Mutations in a minibinder against a DUF86 domain-containing protein

The target is the DUF86 domain-containing protein from Hydrogenimonas thermophila.

Target sequence: MIKQKFLQDKELLIKQLRWIEISYEECKKIGIKDNYTIDEFGKFETLCSRYSRGIDFLIRKIFRTIDAYEFENQGTLIDVVNSAHKRGLIDNIDELRIMKDIKNTIVYEYIEDELVDVFEEVLKYCEVLIKIIKNTLGYMENMK

Starting binder sequence: MTPLERFLERGRRAVARLSPDDGDRLVDLLLVIISRNVPDERLIAEAFKTVFRLRRAVRRAREAMQ

Backbone model:
């Protein structure tokens, strides 16, 4: 395991958290509506993008980097998620599953009318994502 | 009206009689069930869309009754 890579990943996660929080707060102020202005839709589209990237970065990179640093076998995606749960990074594995599936719904529904269908759930689960990221950063700060 | 549309309309009416919290809990439960039991990501996405649209339709119907 490379300590330099671990520190780089931590710095990237801090930056992602900041951008996710900015989008989350902007969209929370807008709220869930029947109709959005072009500007409002753009902010929610940005939130969906940052939400999706944050989940992918956690699961595909950060959790694997933590596993490697602690000399865990890099198994399937299920193994990575289970290890993160054991570490206390994820309180509820079902919520992470739903978060991932919402992310995949975004990928399949880039038509504007269908994308609005996910806005409420993305806003709700972005709060969960922020909590997981903060738990993960706290864990990474305490690793020796 | 298709059998699916008829079923969804019955579901709309039943859910509209639930408290807002109970309705949201039902949605959360359906998402867990779908995520755990449906193997195809495309089918999951379609099922999630249906659940989200149903919840929105129920909330709109409840608001219209006020």

All structures and binding effects described here are computed predictions, not measurements.

Variant 1 makes F52Y/R55N in helix 3 of the starting binder, which is the first incumbent, or best design so far. Phe52 rests on target Val118 and Glu121, and Arg55 forms salt bridges with target Glu120 and Glu121. The pair is predicted to be strongly deleterious and is dropped. No reliable bound arrangement emerges. Losing a positive charge beside these glutamates is a plausible cause, though the added hydroxyl may also matter.

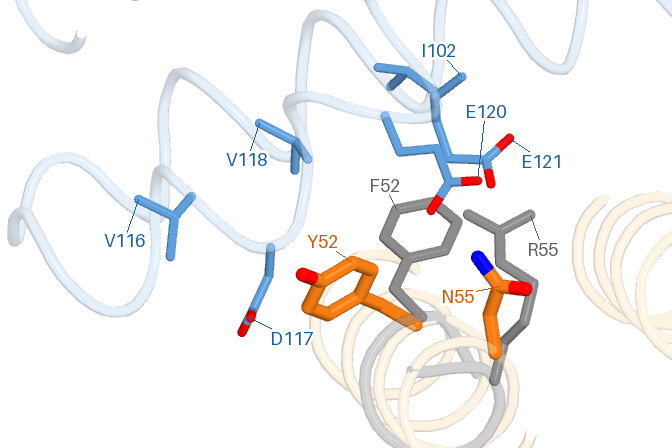
F52Y/R55N laid onto the incumbent's pose near target Val118, Glu120 and Glu121, with old side chains gray, new ones orange and target residues blue. Throughout, dashed lines are the polar contacts of just the one model drawn; the discussion ignores those that don't recur across predictions.

Variant 2 is L31F/R59G. Binder Leu31, in helix 2, lies against target Ile98, while Arg59, in helix 3, pairs with target Glu120. This is expected to be a much weaker binder, and the incumbent stays. The variant cannot be placed with confidence. Glycine removes the charge and tends to destabilize helices, and either effect could contribute, as could the extra bulk at position 31.

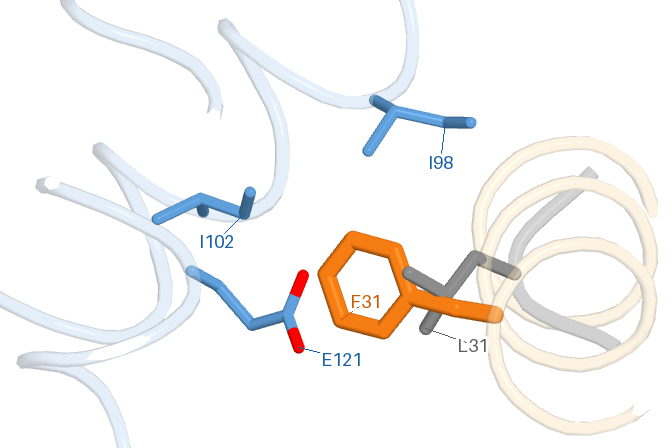
L31F overlaid on the incumbent's pose, with target Ile98, Ile102 and Glu121.

Variant 3, F52Y/R60F, changes the binder ring that sits on target Val118 and Glu121 and the arginine that bridges to target Asp34. It is far inferior by the score and is discarded. Its position on the target is uncertain. Phenylalanine cannot form a salt bridge, which may explain part of the loss.

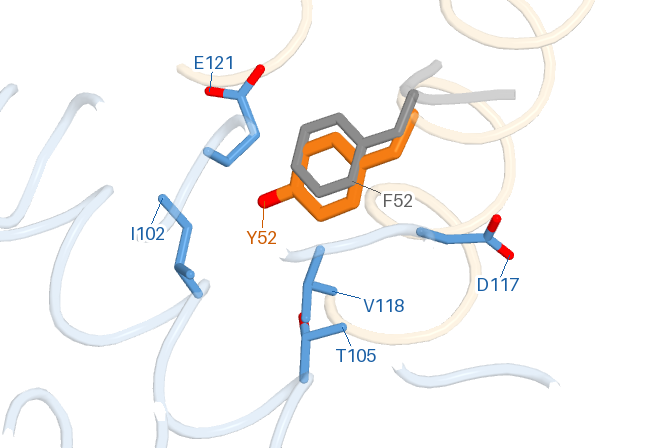
F52Y among target Ile102, Thr105, Asp117, Val118 and Glu121.

Variant 4 carries A45S/E46D in helix 3. Binder Ala45 touches target Thr105 and Tyr108, whereas Glu46 has no consistent partner. The change is predicted to be highly beneficial, and this variant becomes the incumbent. Ser45 keeps the packing and adds a hydrogen bond to target Thr105, while Asp46 stays out of contact. Farther along, binder Arg55 gives up its salt bridge to target Glu120 and settles against target Glu121 and the like-charged Lys124. A hydroxyl small enough to fit the alanine's place is the likeliest source of the gain, but the mutations are not tested separately.

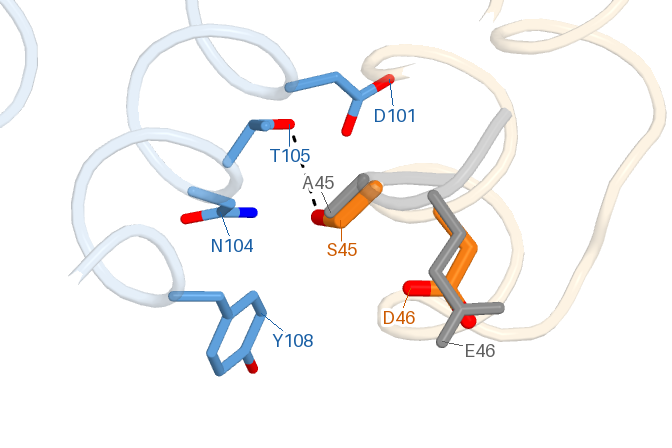
A45S/E46D with target Asp101, Asn104, Thr105 and Tyr108.

Variant 5 is S45I/K49F. Binder Ser45 hydrogen-bonds to target Thr105, and Lys49 lies along target Thr105 and Glu109 while pairing with Glu114. A much weaker binder is expected, so neither mutation is kept. The modelled complex is too uncertain to show new contacts. Both replacements are larger and nonpolar, so lost polar interactions and crowding are reasonable suspects.

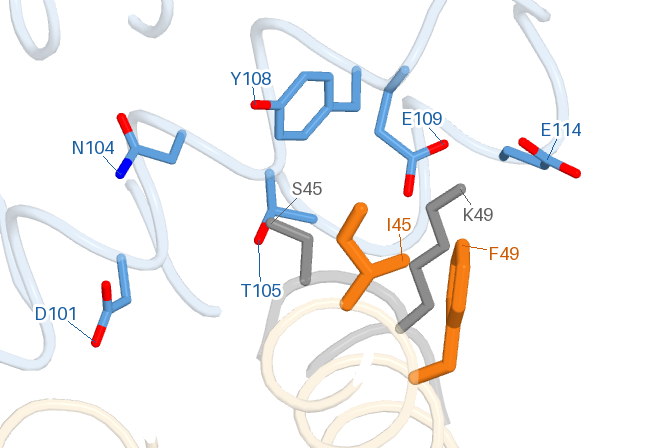
S45I/K49F laid onto the incumbent's pose beside target Thr105, Tyr108, Glu109 and Glu114.

Variant 6, A61R/M65L, alters the end of binder helix 3, where neither Ala61 nor Met65 is in regular contact with the target. It is superior by the score and takes over as incumbent. The new side chains also stay clear of the target. Elsewhere, binder Glu41 gains a hydrogen bond to target Tyr108, and binder Asp46 comes near the like-charged target Glu109. The contacts do not readily explain the gain, which might reflect a more stable helix or added positive charge near an acidic surface.

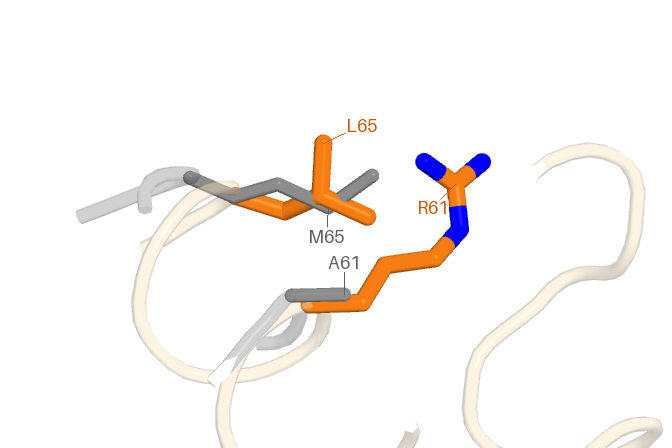
A61R/M65L, with no target residue near enough to be drawn.

Variant 7 introduces I44V/R56K. Binder Ile44 leans on target Asp101, and Arg56 makes a salt bridge with target Asp117. The pair is predicted to be about neutral, leaving the incumbent in place. Valine and lysine reproduce those contacts, and binder Asp46 is no longer close to target Glu109. Both positions appear to accept a somewhat smaller side chain of the same character.

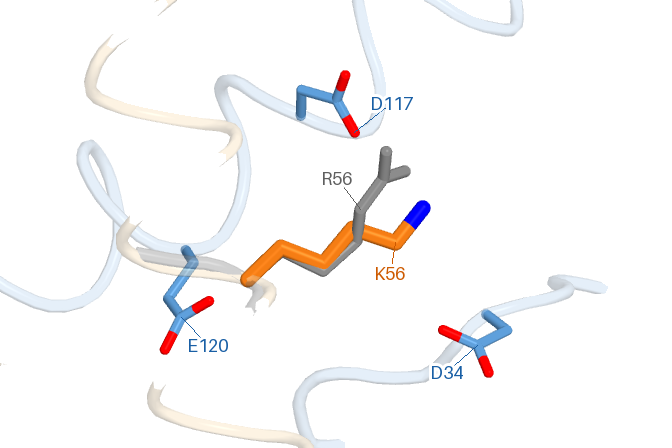
R56K near target Asp34, Asp117 and Glu120.

Variant 8 is R36K/R59Y. Binder Arg36, in helix 2, pairs with target Asp94 close to target Arg97. Binder Arg59 now touches target Ile32 and bridges to Asp34 and Glu120. By the score this variant is far inferior, and it is set aside. It has no dependable docked position. Since lysine preserves the charge at 36, the charge lost at 59 seems the more likely cause.

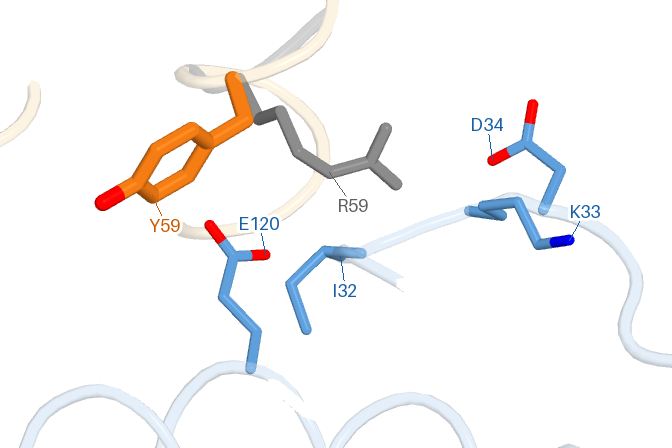
R59Y overlaid on the incumbent's pose, with target Ile32, Lys33, Asp34 and Glu120.

Variant 9 makes D28S/F52Y. Binder Asp28 only grazes target Lys124 and Tyr125, while Phe52 sits among target Ile102, Asp117, Val118 and Glu121. The combination is predicted to be deleterious and is not kept. Tyr52 leaves target Ile102 and hydrogen-bonds to target Thr105, and binder Ser45 loses its own bond to that threonine. The tyrosine may be competing with the serine. New packing of binder Val32 on target Ile98 and binder Phe48 on target Thr105 apparently does not compensate.

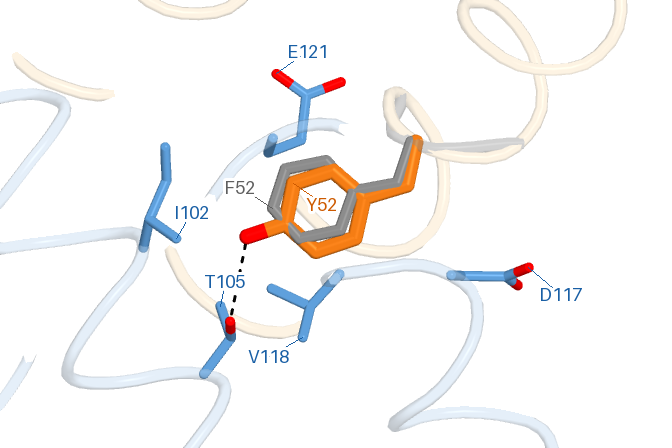
F52Y surrounded by target Ile102, Thr105, Asp117, Val118 and Glu121.

Variant 10, R55Y/R60T, replaces the binder arginines that pair with target Glu121 and Asp34, respectively. Arg55 also lies against target Glu120 and Lys124. The variant is expected to be a far weaker binder, and the incumbent holds. No trustworthy complex is obtained, plausibly because two positive charges vanish from a face that meets mostly acidic residues.

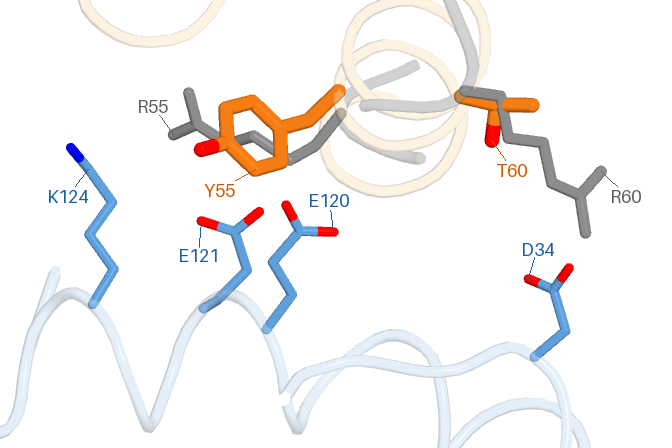
R55Y/R60T laid onto the incumbent's pose near target Asp34, Glu120, Glu121 and Lys124.

Variant 11 is K49F/R55D. Binder Lys49 forms salt bridges with target Glu109 and Glu114, as Arg55 does with target Glu121. The predicted effect is strongly deleterious, and both mutations are dropped. The binding mode is unresolved. Neither replacement can sustain the bridges, and an aspartate at 55 would probably be repelled by target Glu120 and Glu121.

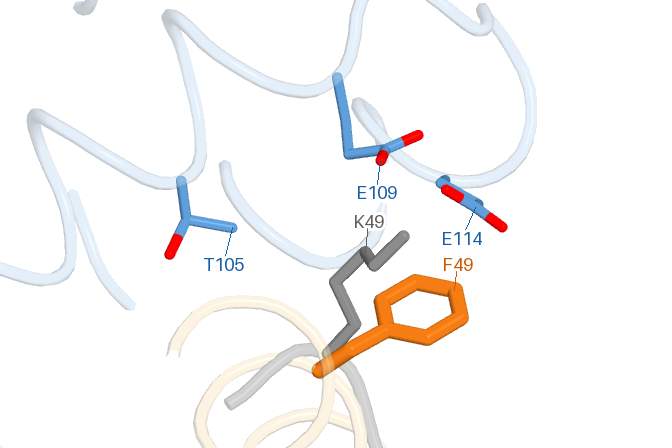
K49F overlaid on the incumbent's pose beside target Thr105, Glu109 and Glu114.

Variant 12 carries I44Q/F52I. Binder Ile44 contacts target Asp101, and the Phe52 ring reaches target Ile102, Asp117, Val118 and Glu121. This variant is markedly inferior by the score and goes no further. Gln44 hydrogen-bonds to target Asp101, but Ile52 falls short of target Ile102. Binder Glu41 and Ser45 also lose their hydrogen bonds to target Asn104 and Thr105, respectively. Either mutation may have disturbed how helix 3 is seated.

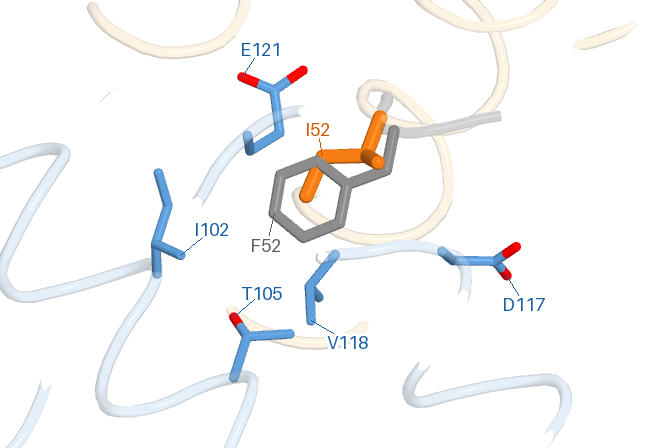
F52I with target Ile102, Thr105, Asp117, Val118 and Glu121.

Variant 13 is R56H/R59Q. Binder Arg56 pairs with target Asp117, and Arg59 with target Asp34 and Glu120. The expectation is a much weaker binder, so the incumbent remains. His56 merely brushes target Asp34 and Glu120, and Gln59 rests on Glu120 without a salt bridge. These shorter, largely uncharged side chains suggest that polarity alone is not enough for this acidic patch.

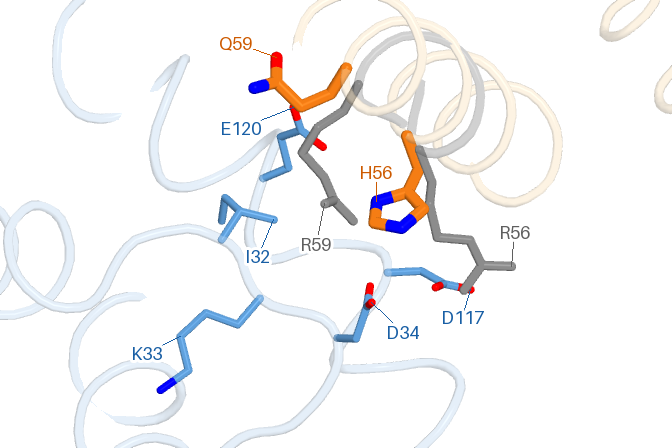
R56H/R59Q near target Ile32, Asp34, Asp117 and Glu120.

Variant 14, R55Q/R59Y, exchanges the binder arginine that bridges to target Glu121 and the one that bridges to target Asp34 and Glu120. It is predicted to be severely deleterious and is discarded. There is no convincing placement from which to read contacts. The likely reason is that neither an amide nor an aromatic ring replaces the charge attraction.

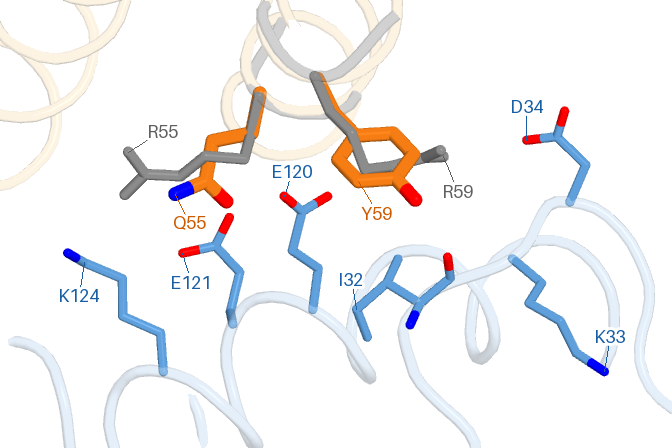
R55Q/R59Y laid onto the incumbent's pose, with target Asp34, Glu120, Glu121 and Lys124.

Variant 15 makes L31F/F48N. Binder Leu31 and Phe48 both touch target Ile98, and Phe48 also covers target Asp101 and Ile102. By the score it is inferior to the incumbent, which stays. Phe31 retains target Ile98 and extends to Glu121, but Asn48 makes only glancing contact with target Asp101, Ile102 and Thr105. The nonpolar packing lost at 48 probably outweighs anything the new ring adds.

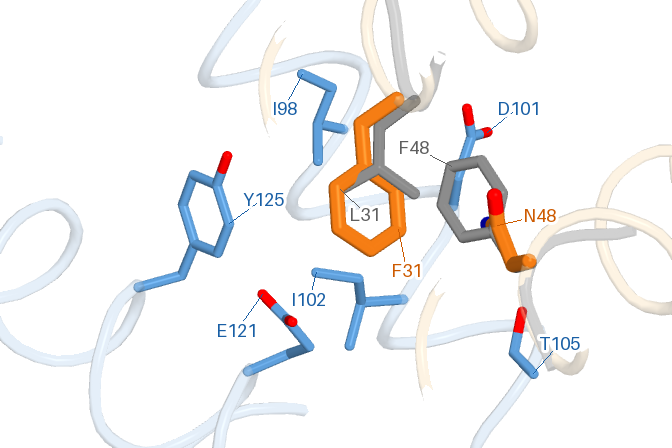
L31F/F48N among target Ile98, Asp101, Ile102, Thr105 and Glu121.

Variant 16 is D28P/F52L. Binder Asp28 lies at the edge of target Lys124 and Tyr125, and Phe52 occupies the patch around target Ile102 and Val118. It is expected to be a much weaker binder and is not adopted. Pro28 skims target Lys124, Leu52 misses target Ile102, and binder Ser45 loses its bond to target Thr105. Gains elsewhere, including a salt bridge from binder Arg55 to target Glu120, do not make up the difference. Both a proline within helix 2 and the missing ring could be responsible.

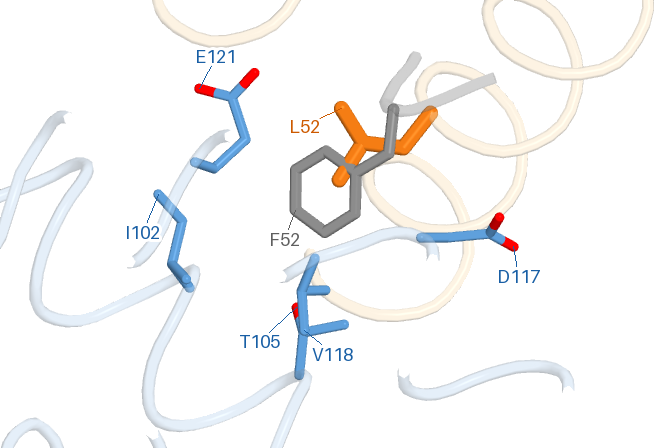
F52L beside target Ile102, Thr105, Asp117, Val118 and Glu121.

Variant 17 introduces L31I/D46S. Binder Leu31 sits on target Ile98, and Asp46 lies near the similarly negative target Glu109. The pair is predicted to be beneficial, making this the new incumbent. Ile31 keeps the contact with target Ile98, and Ser46 has no lasting partner. Some packing disappears, including binder Val32 on target Asp94 and binder Phe48 on target Ile98. Relief of charge repulsion at 46 is the simplest explanation, although a contribution from isoleucine cannot be excluded.

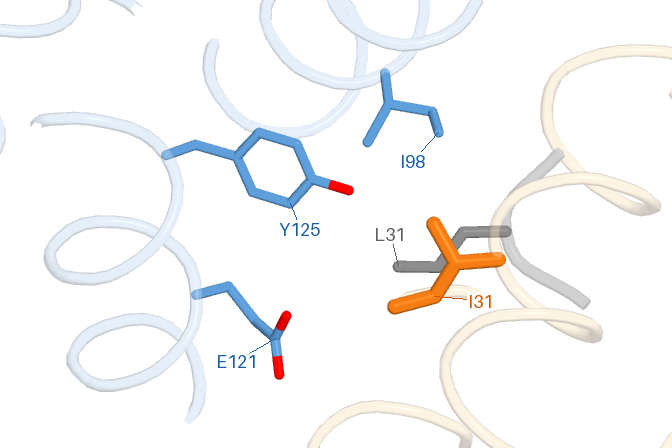
L31I with target Ile98, Glu121 and Tyr125.

Variant 18, S45A/S46E, restores the starting residues at both positions. Binder Ser45 hydrogen-bonds to target Thr105 and touches Tyr108, while Ser46 is free of the target. The reversal is inferior by the score, so both serines stay. Ala45 keeps the packing without the hydrogen bond, Glu46 just reaches target Glu109, and binder Arg59 regains a salt bridge to target Glu120. The result fits a useful hydroxyl at 45, an unfavorable negative charge at 46, or both.

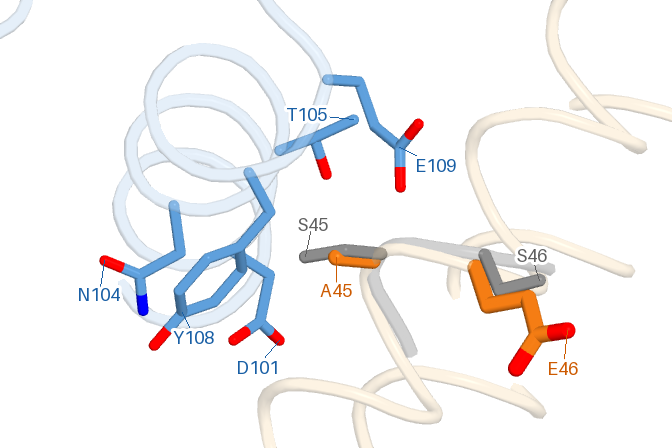
S45A/S46E near target Asn104, Thr105, Tyr108 and Glu109.

Variant 19 is R36E/R55G. Binder Arg36 pairs with target Asp94 near target Arg97, and binder Arg55 pairs with target Glu121 near target Lys124. The mutations are predicted to be strongly deleterious and are dropped. The complex cannot be modelled reliably. Any relief from the neighboring positive charges is presumably outweighed by the lost salt bridges and a glycine in helix 3.

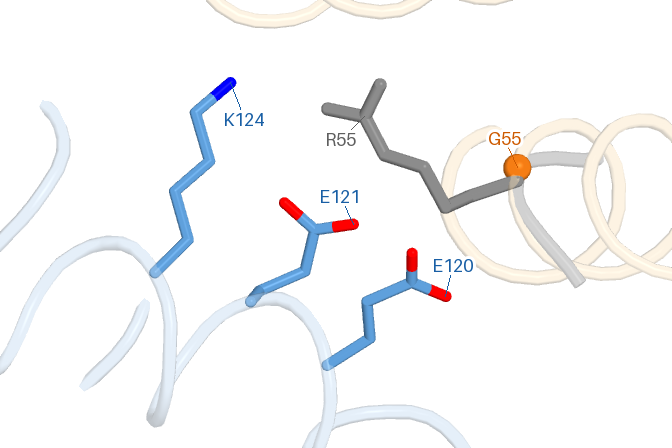
R55G overlaid on the incumbent's pose beside target Glu120, Glu121 and Lys124.

The best design overall is variant 17, which carries L31I/A45S/E46S/A61R/M65L relative to the start. It is far superior to the starting binder by the score, and its interface is predicted with confidence.

Final binder sequence: MTPLERFLERGRRAVARLSPDDGDRLVDLLIVIISRNVPDERLISSAFKTVFRLRRAVRRRREALQ

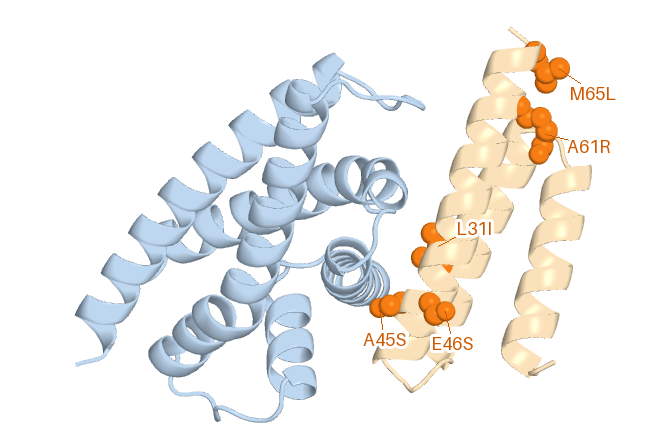
The whole final complex, with the target pale blue, the binder pale orange and the side chains that differ from the start as orange spheres.

Against this target, the predictions favor positive side chains along binder helix 3. In the final design, Lys49 pairs with target Glu112 and Glu114, Arg53 with target Glu114, Arg55 with target Glu121, Arg56 with target Asp34 and Asp117, and Arg59 and Arg60 with target Asp34. Every variant that removes a charge at 49, 55, 56, 59 or 60 fares much worse, though always with a second mutation present. Lysine appears acceptable at 56.

The predictions also favor phenylalanine at binder positions 48 and 52, over target Ile102 and Val118, and an aliphatic residue at 31 against target Ile98. Position 45 appears to suit a small hydrogen-bonding side chain, serine, facing target Thr105, and 46 an uncharged one near target Glu109. Binder Asp28, Ser35, Arg36 and Glu41 supply polar contacts with target Lys124, Asp101, Asp94 and Asn104, respectively, although their individual value is not established. Binder Arg61 and Leu65 are favored as a pair without touching the target. The changes to avoid, on these paired comparisons, are neutral or acidic replacements for the interface's basic residues, tyrosine or aliphatic residues at 52, a small polar residue at 48, nonpolar bulk at 45, and glycine or proline within the helices.